Mutating a minibinder against a flavin-dependent oxidoreductase

The starting design is a 63-residue minibinder that sits edge-on against a strand of its target, an LLM class flavin-dependent oxidoreductase.

Target: MPRPVNPGGPQMMMAVMNPEGIYHCTKRGFHIQTTPLSGNHQMLMDQVNGFSRAKEEMGEAGDGLTLSLSRVGFATKNDTDRKKKIEAANRYYSRFDNVFTGPGIVDKGMVRELPRKQTIEELGDSLLIGTPQEIIDKLEPYAKLGIDRVIINVNFGCDAQETLDGIQLFAEEIMPYFSIHCREVKSAAG

Starting design: MLKFRIIIGDDDDEPKYIYFLENKDGNVLEIYVSSKYSKEEIEELVKKNAEKLGAKVRVRELK

The binder's first strand pairs backbone to backbone with target Asp148, Val150 and Ile152. Binder Leu2, Phe4 and Ile6 cover a hydrophobic patch including target Leu139, Phe170 and Phe178, while the binder's helix lies along target Leu164 to Pro176.

All structures and binding changes here are computed predictions, with nothing measured. Each trial mutates the working design, the best binder so far.

Q: Would you expect lysine 3 to leucine, arginine 5 to alanine and tyrosine 37 to phenylalanine to loosen the binder's hold?

A: Yes, the predicted hold loosens. Binder Lys3 and Arg5 lie near the like-charged target Arg149 but also pack against it, so replacing them may sacrifice useful contact. The variant has no reliable placement to confirm this.

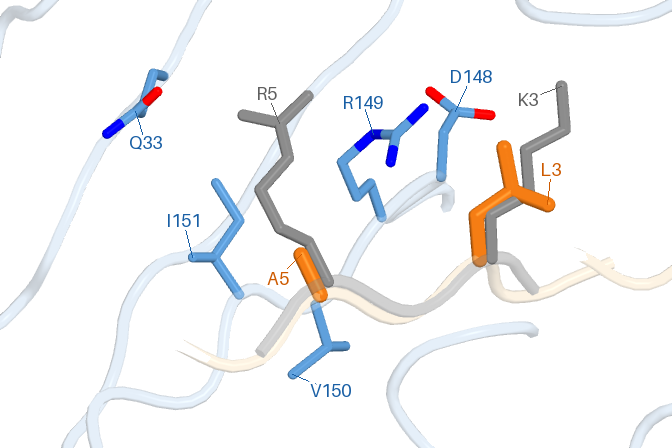
Arginine 5 to alanine and lysine 3 to leucine near target Arg149 and Ile151, with old side chains gray, new ones orange and target residues blue. In every panel, a dashed line is a polar contact in that particular model; some don't hold up in repeat predictions, and the text doesn't count them.

Q: Are arginine 5 to tryptophan, isoleucine 6 to methionine and lysine 36 to isoleucine a gain or a loss, in your view?

A: Seemingly a large loss in predicted binding, with no dependable pose. Two mutations fall on the pairing strand, where binder Ile6 rests on target Val154, Ile167 and Phe170. A flexible methionine may fit there less snugly.

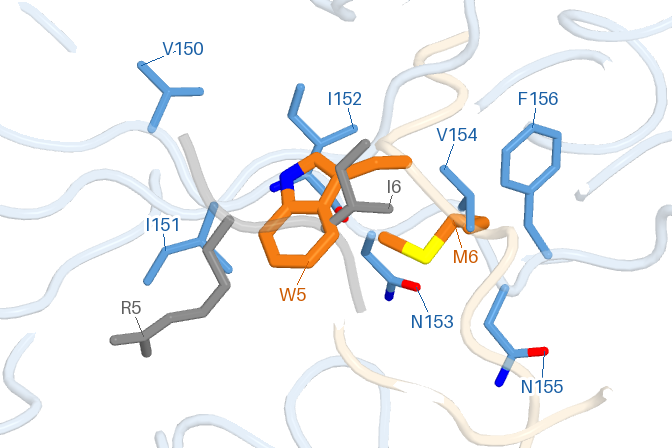
Arginine 5 to tryptophan and isoleucine 6 to methionine, overlaid on the earlier pose beside target Val150 to Phe156.

Q: Do leucine 2 to tyrosine, aspartate 11 to tyrosine and aspartate 25 to glutamate enhance binding?

A: No, predicted binding falls sharply, and the placement is uncertain. Tyrosine may be too bulky for binder Leu2's niche between target Leu139, Ile147 and Phe178. The aspartates' bonds to target Asn155 and Arg183 are also at stake.

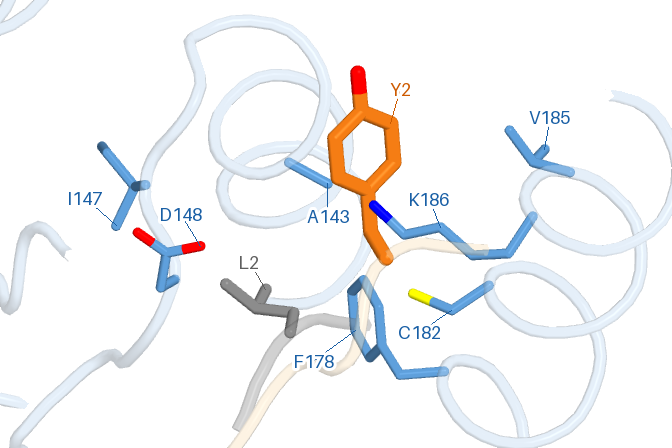
Leucine 2 to tyrosine, overlaid on the earlier pose near target Ile147 and Phe178.

Q: Would you expect lysine 3 to asparagine, aspartate 11 to proline and leucine 45 to valine to loosen the hold?

A: No, the modelled hold tightens, and this becomes the working design. Binder Asn3 keeps the backbone pairing without a positive charge beside target Arg149, plausibly easing repulsion. Binder Pro11 packs on target Asn155 in place of a hydrogen bond, while the smaller Val45 retains only target Leu164. Their separate contributions are unknown.

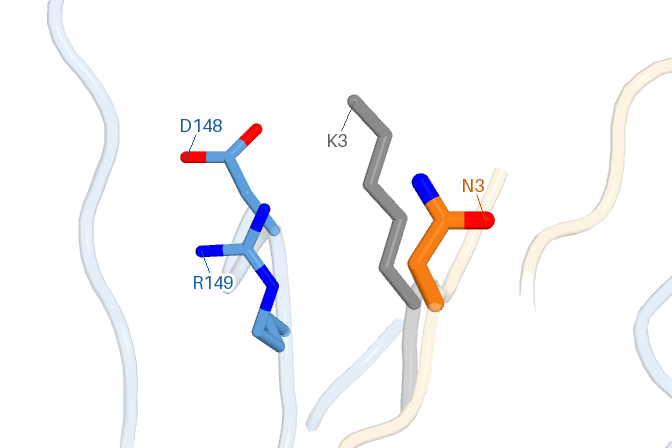
Lysine 3 to asparagine beside target Asp148 and Arg149.

Q: Would you call asparagine 3 to aspartate, phenylalanine 4 to lysine and tyrosine 37 to phenylalanine a gain or a loss?

A: A heavy predicted loss, with no settled pose. Binder Phe4 nestles among target Leu139, Val150, Phe170, Met175 and Phe178, where burying a charge is probably costly. Binder Tyr37 also loses the hydroxyl that bonds to target Thr163.

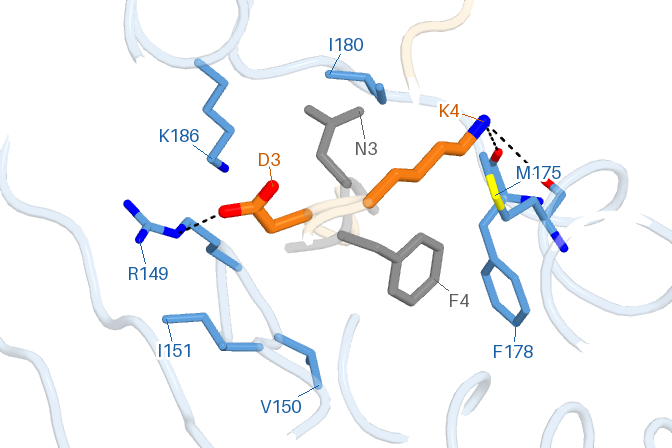
Phenylalanine 4 to lysine and asparagine 3 to aspartate near target Arg149, Val150 and Phe178.

Q: Do methionine 1 to arginine, glutamate 30 to phenylalanine and valine 45 to alanine enhance binding?

A: No, they greatly reduce computed binding and leave the pose in doubt. Binder Glu30 can no longer form its salt bridge with target Arg149, and packing on target Ile180 and Leu164 may suffer at binder positions 1 and 45.

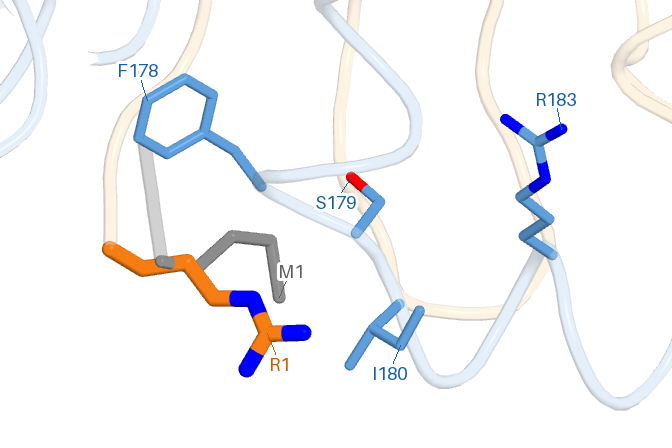
Methionine 1 to arginine near target Ile180 and Arg183.

Q: Would you expect asparagine 3 to leucine, glycine 9 to asparagine and aspartate 25 to asparagine to loosen the hold?

A: Yes, severely, in the prediction, and no trustworthy pose emerges. Binder Gly9 bonds through its backbone to target Asn155, and a side chain might strain that loop. Changes beside target Asp148 and Ser179 could also contribute.

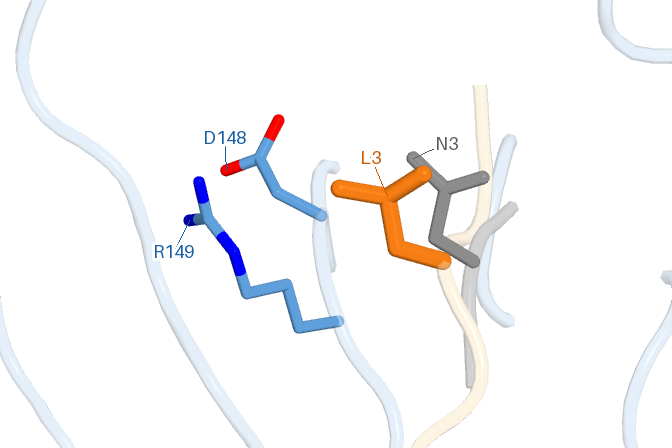
Asparagine 3 to leucine beside target Asp148 and Arg149.

Q: Are arginine 5 to isoleucine, lysine 52 to arginine and arginine 60 to isoleucine a gain or a loss?

A: Seemingly a large loss in modelled binding. Binder Ile5 keeps the strand pairing, and Arg52 keeps the salt bridge to target Glu172. Binder Glu30's bridge to target Arg149 disappears, along with some packing, but these contacts hardly explain so large a drop.

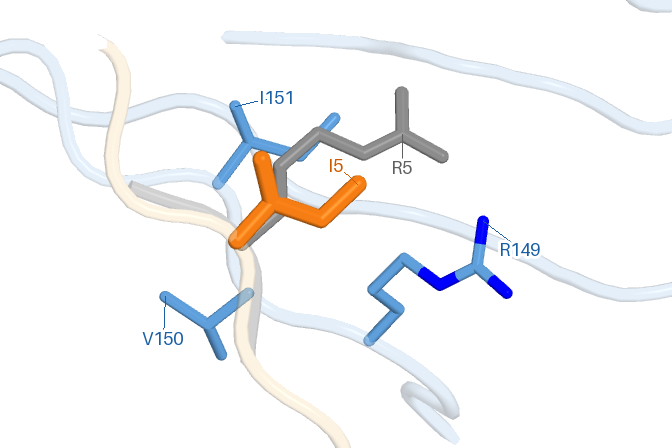
Arginine 5 to isoleucine beside target Arg149 and Ile151.

Q: Do leucine 2 to glutamate, isoleucine 6 to valine and proline 11 to alanine enhance binding?

A: No, predicted binding is much weaker, with no convincing placement. Glutamate brings a charge to a site lined by target Ala143, Val150 and Phe178, which likely suits it poorly. The other mutations trim side chains that touch the target.

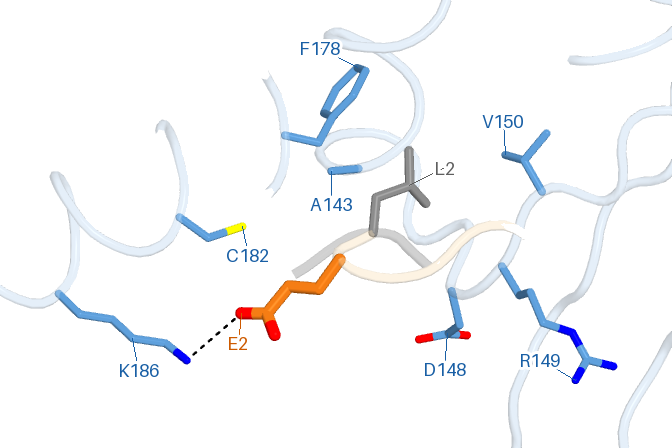
Leucine 2 to glutamate near target Ala143, Val150 and Phe178.

Q: Would you expect isoleucine 7 to asparagine, isoleucine 42 to leucine and asparagine 49 to serine to loosen the hold?

A: No, the predicted hold tightens greatly, giving a new working design. Binder Asn7 gives up packing on target Ile151, but hydrogen-bonds to target Asn153 and extends the backbone pairing to target Val154. Binder Leu42 now rests on target Leu164, and Ser49 trades target Gln168 and Ala171 for a hydrogen bond to Glu172. Well-matched polar partners may outweigh the lost packing.

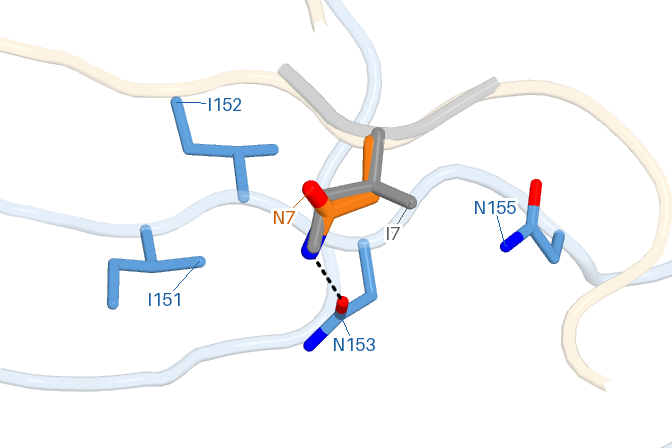
Isoleucine 7 to asparagine beside target Ile151 and Asn153.

Q: Would you judge aspartate 25 to asparagine, leucine 29 to phenylalanine and tyrosine 32 to glutamate a gain or a loss?

A: A predicted loss. Binder Phe29 additionally reaches target Ile167, but Asn25 lets go of target His181 and Ser49 loses target Glu172. The larger ring may nudge the binder's helix aside. Binder position 32 makes no lasting contact either way.

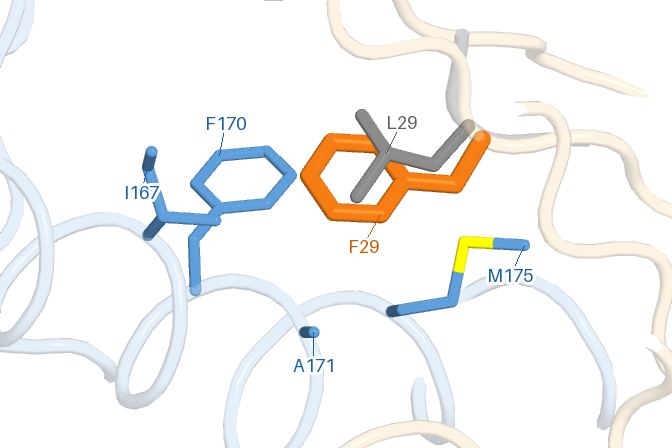
Leucine 29 to phenylalanine among target Ile167, Phe170 and Met175.

Q: Do proline 11 to valine, isoleucine 31 to valine and glutamate 41 to arginine enhance binding?

A: No, computed binding drops steeply, and the binder shifts. Binder Val11 loses target Asn155, Val31 meets target Met175 instead of Ile167, and Arg41 finds no steady partner. Binder Ile6 leaves target Phe170, suggesting a poorer hydrophobic fit.

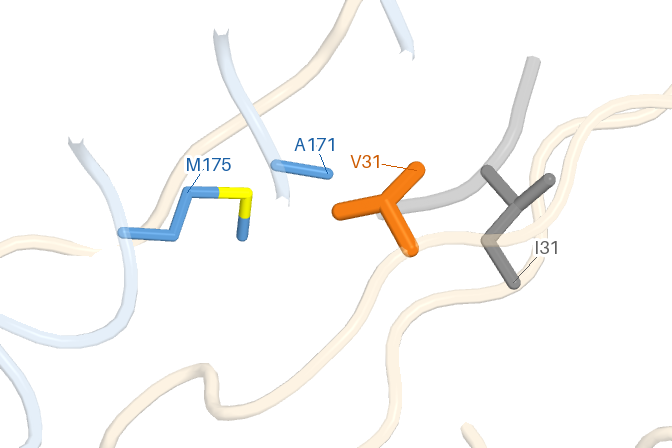
Isoleucine 31 to valine near target Ala171 and Met175, with the old binder overlaid on the new pose.

Q: Would you expect phenylalanine 4 to arginine, glycine 9 to tyrosine and tyrosine 37 to threonine to loosen the hold?

A: Yes, the modelled hold is far looser and the pose unreliable. Like lysine earlier, arginine introduces charge where binder Phe4 fills the hydrophobic patch, a likely penalty. Tyrosine may also crowd the binder loop beside target Asn155.

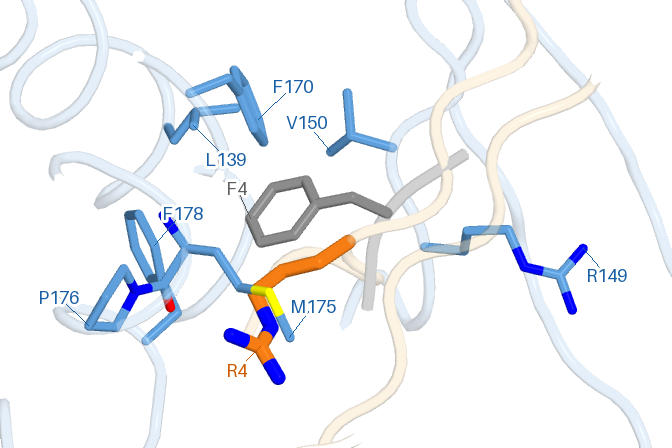
Phenylalanine 4 to arginine, overlaid on the earlier pose near target Leu139, Phe170 and Phe178.

Q: Are leucine 2 to phenylalanine, arginine 5 to phenylalanine and isoleucine 8 to serine a gain or a loss?

A: Seemingly a major loss in predicted binding, without a clear placement. A rigid ring may again fit badly at binder position 2, and serine is probably too small and polar to replace binder Ile8 against target Val154, Thr163 and Ile167.

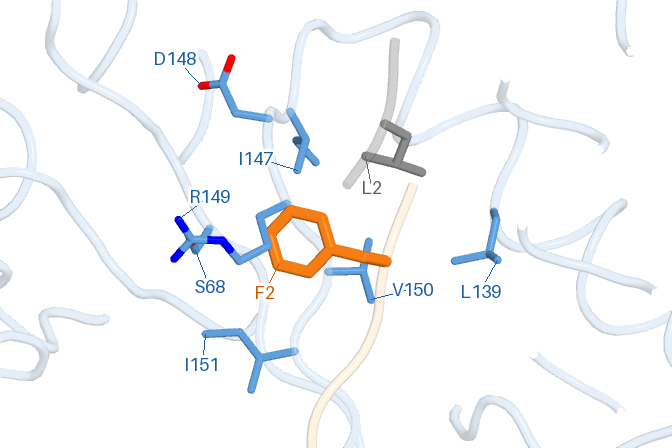
Leucine 2 to phenylalanine, overlaid on the earlier pose near target Leu139 and Ile147.

Q: Do leucine 2 to methionine, tyrosine 37 to leucine and valine 59 to phenylalanine enhance binding?

A: Yes, predicted binding improves, and the working design takes all three. Binder Met2 exchanges target Ile147 and Arg149 for Leu139 and Tyr142, perhaps because a flexible chain can follow the niche. Binder Leu37 trades target Thr163 for Leu164, and Gly9 now pairs with target Val154. Binder Phe59 has no steady target contact.

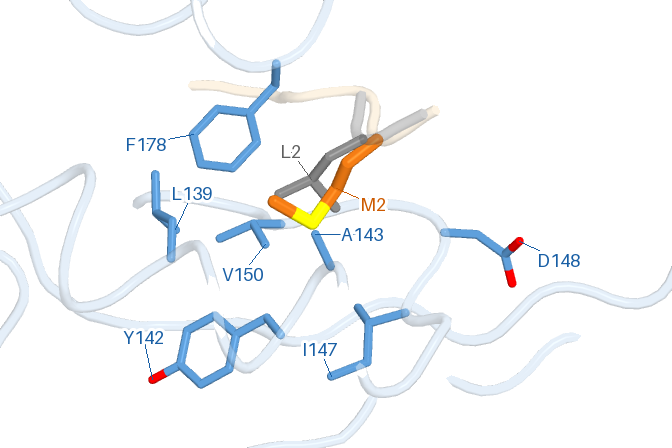
Leucine 2 to methionine among target Leu139, Tyr142 and Phe178.

Q: Would you expect arginine 5 to proline, isoleucine 31 to tyrosine and leucine 37 to isoleucine to loosen the hold?

A: Yes, drastically, by prediction, and the pose is doubtful. Proline lacks the backbone amide hydrogen, so it probably disrupts binder position 5's pairing with target Val150 and Ile152. Tyrosine may also crowd target Ile167.

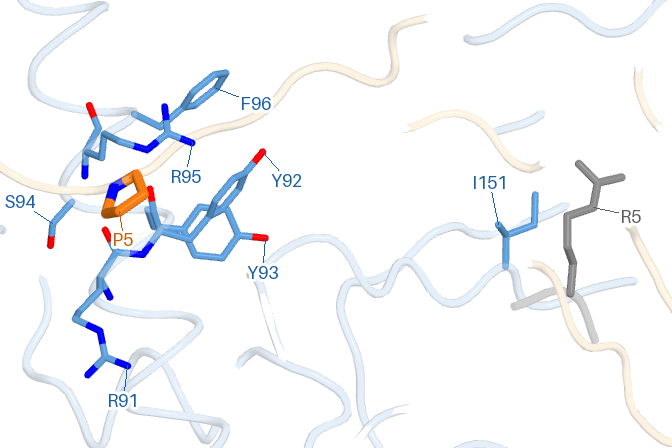
Arginine 5 to proline, overlaid on the earlier pose with target Ile151 and Arg91 to Phe96.

Q: Would you call asparagine 3 to arginine, isoleucine 8 to methionine and proline 11 to tyrosine a gain or a loss?

A: A computed loss. Binder Arg3 and Met8 keep their predecessors' contacts, but Tyr11 loses target Asn153 and Asn155, and Gly9 unpairs from target Val154. Proline may help hold this loop in place.

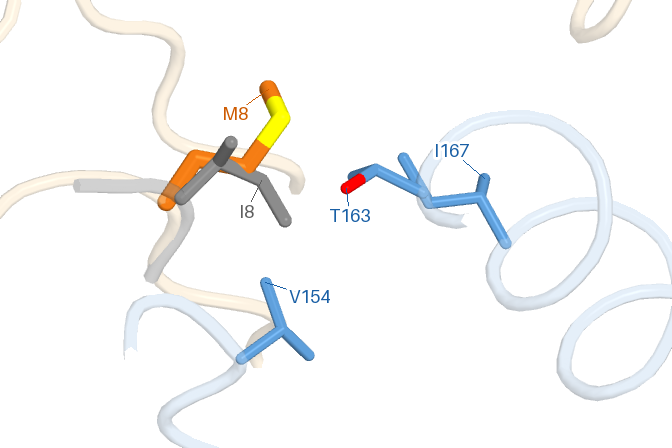
Isoleucine 8 to methionine beside target Val154, Thr163 and Ile167.

Q: Do glycine 9 to valine, valine 45 to leucine and leucine 53 to tyrosine enhance binding?

A: No, they reduce predicted binding, and the binder moves. Binder Tyr53 leaves target Glu172 for Asp165 and Gln168, Leu45 loses target Gln168, and Val9 bonds to target Asn155 instead of Val154. The added bulk may unseat the binder.

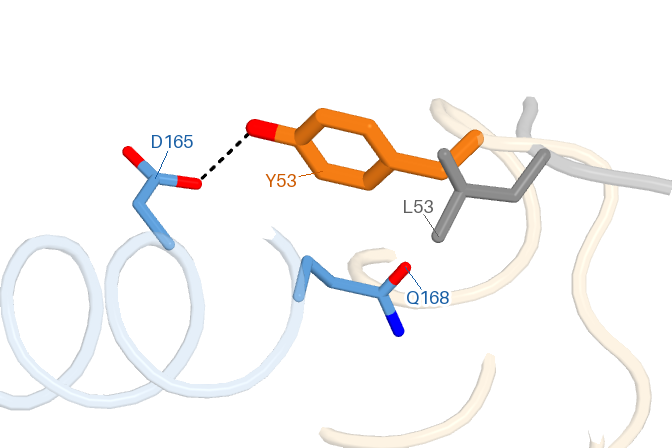
Leucine 53 to tyrosine near target Asp165 and Gln168, with the old binder overlaid on the new pose.

The best design carries the mutations of trials 4, 10 and 15. It is predicted to bind far better than the start, with a confidently modelled interface.

Final design: MMNFRINIGDPDDEPKYIYFLENKDGNVLEIYVSSKLSKEELEEVVKKSAEKLGAKVRFRELK

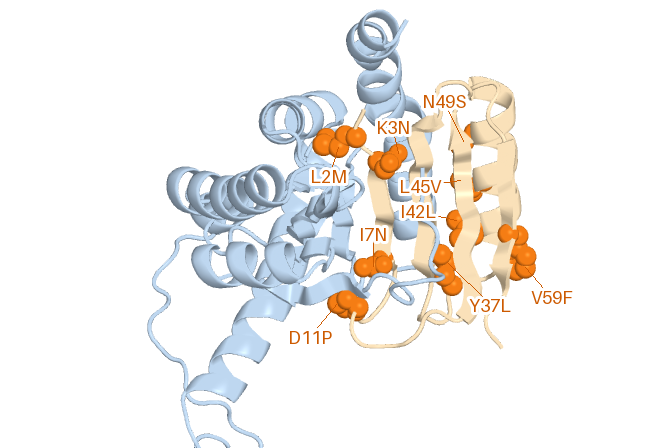
The final complex, with the target pale blue, the binder pale orange and side chains that differ from the start as orange spheres.

Since mutations always come in groups, preferences at single positions are inferences. The predictions favor a binder strand, positions 3 to 9, paired with target Asp148 to Val154. They favor flexible, hydrophobic Met2, aromatic Phe4 and branched Ile6 and Ile8 over the target's hydrophobic patch, with neutral, polar Asn3 and Asn7 alongside and Gly9 and Pro11 in the loop. Binder Arg5 is worth keeping despite target Arg149 nearby, as every variant replacing it fares worse.

Along the target's helices, the predictions favor aliphatic binder residues: Leu29 against target Phe170 and Met175, Ile31 against target Ile167, and Leu37, Leu42 and Val45 around target Leu164. Binder Ser49 and Lys52 supply polar partners for target Glu172. They disfavor charge at binder positions 2 and 4, rings at 2, proline in the pairing strand and any side chain tried at 9.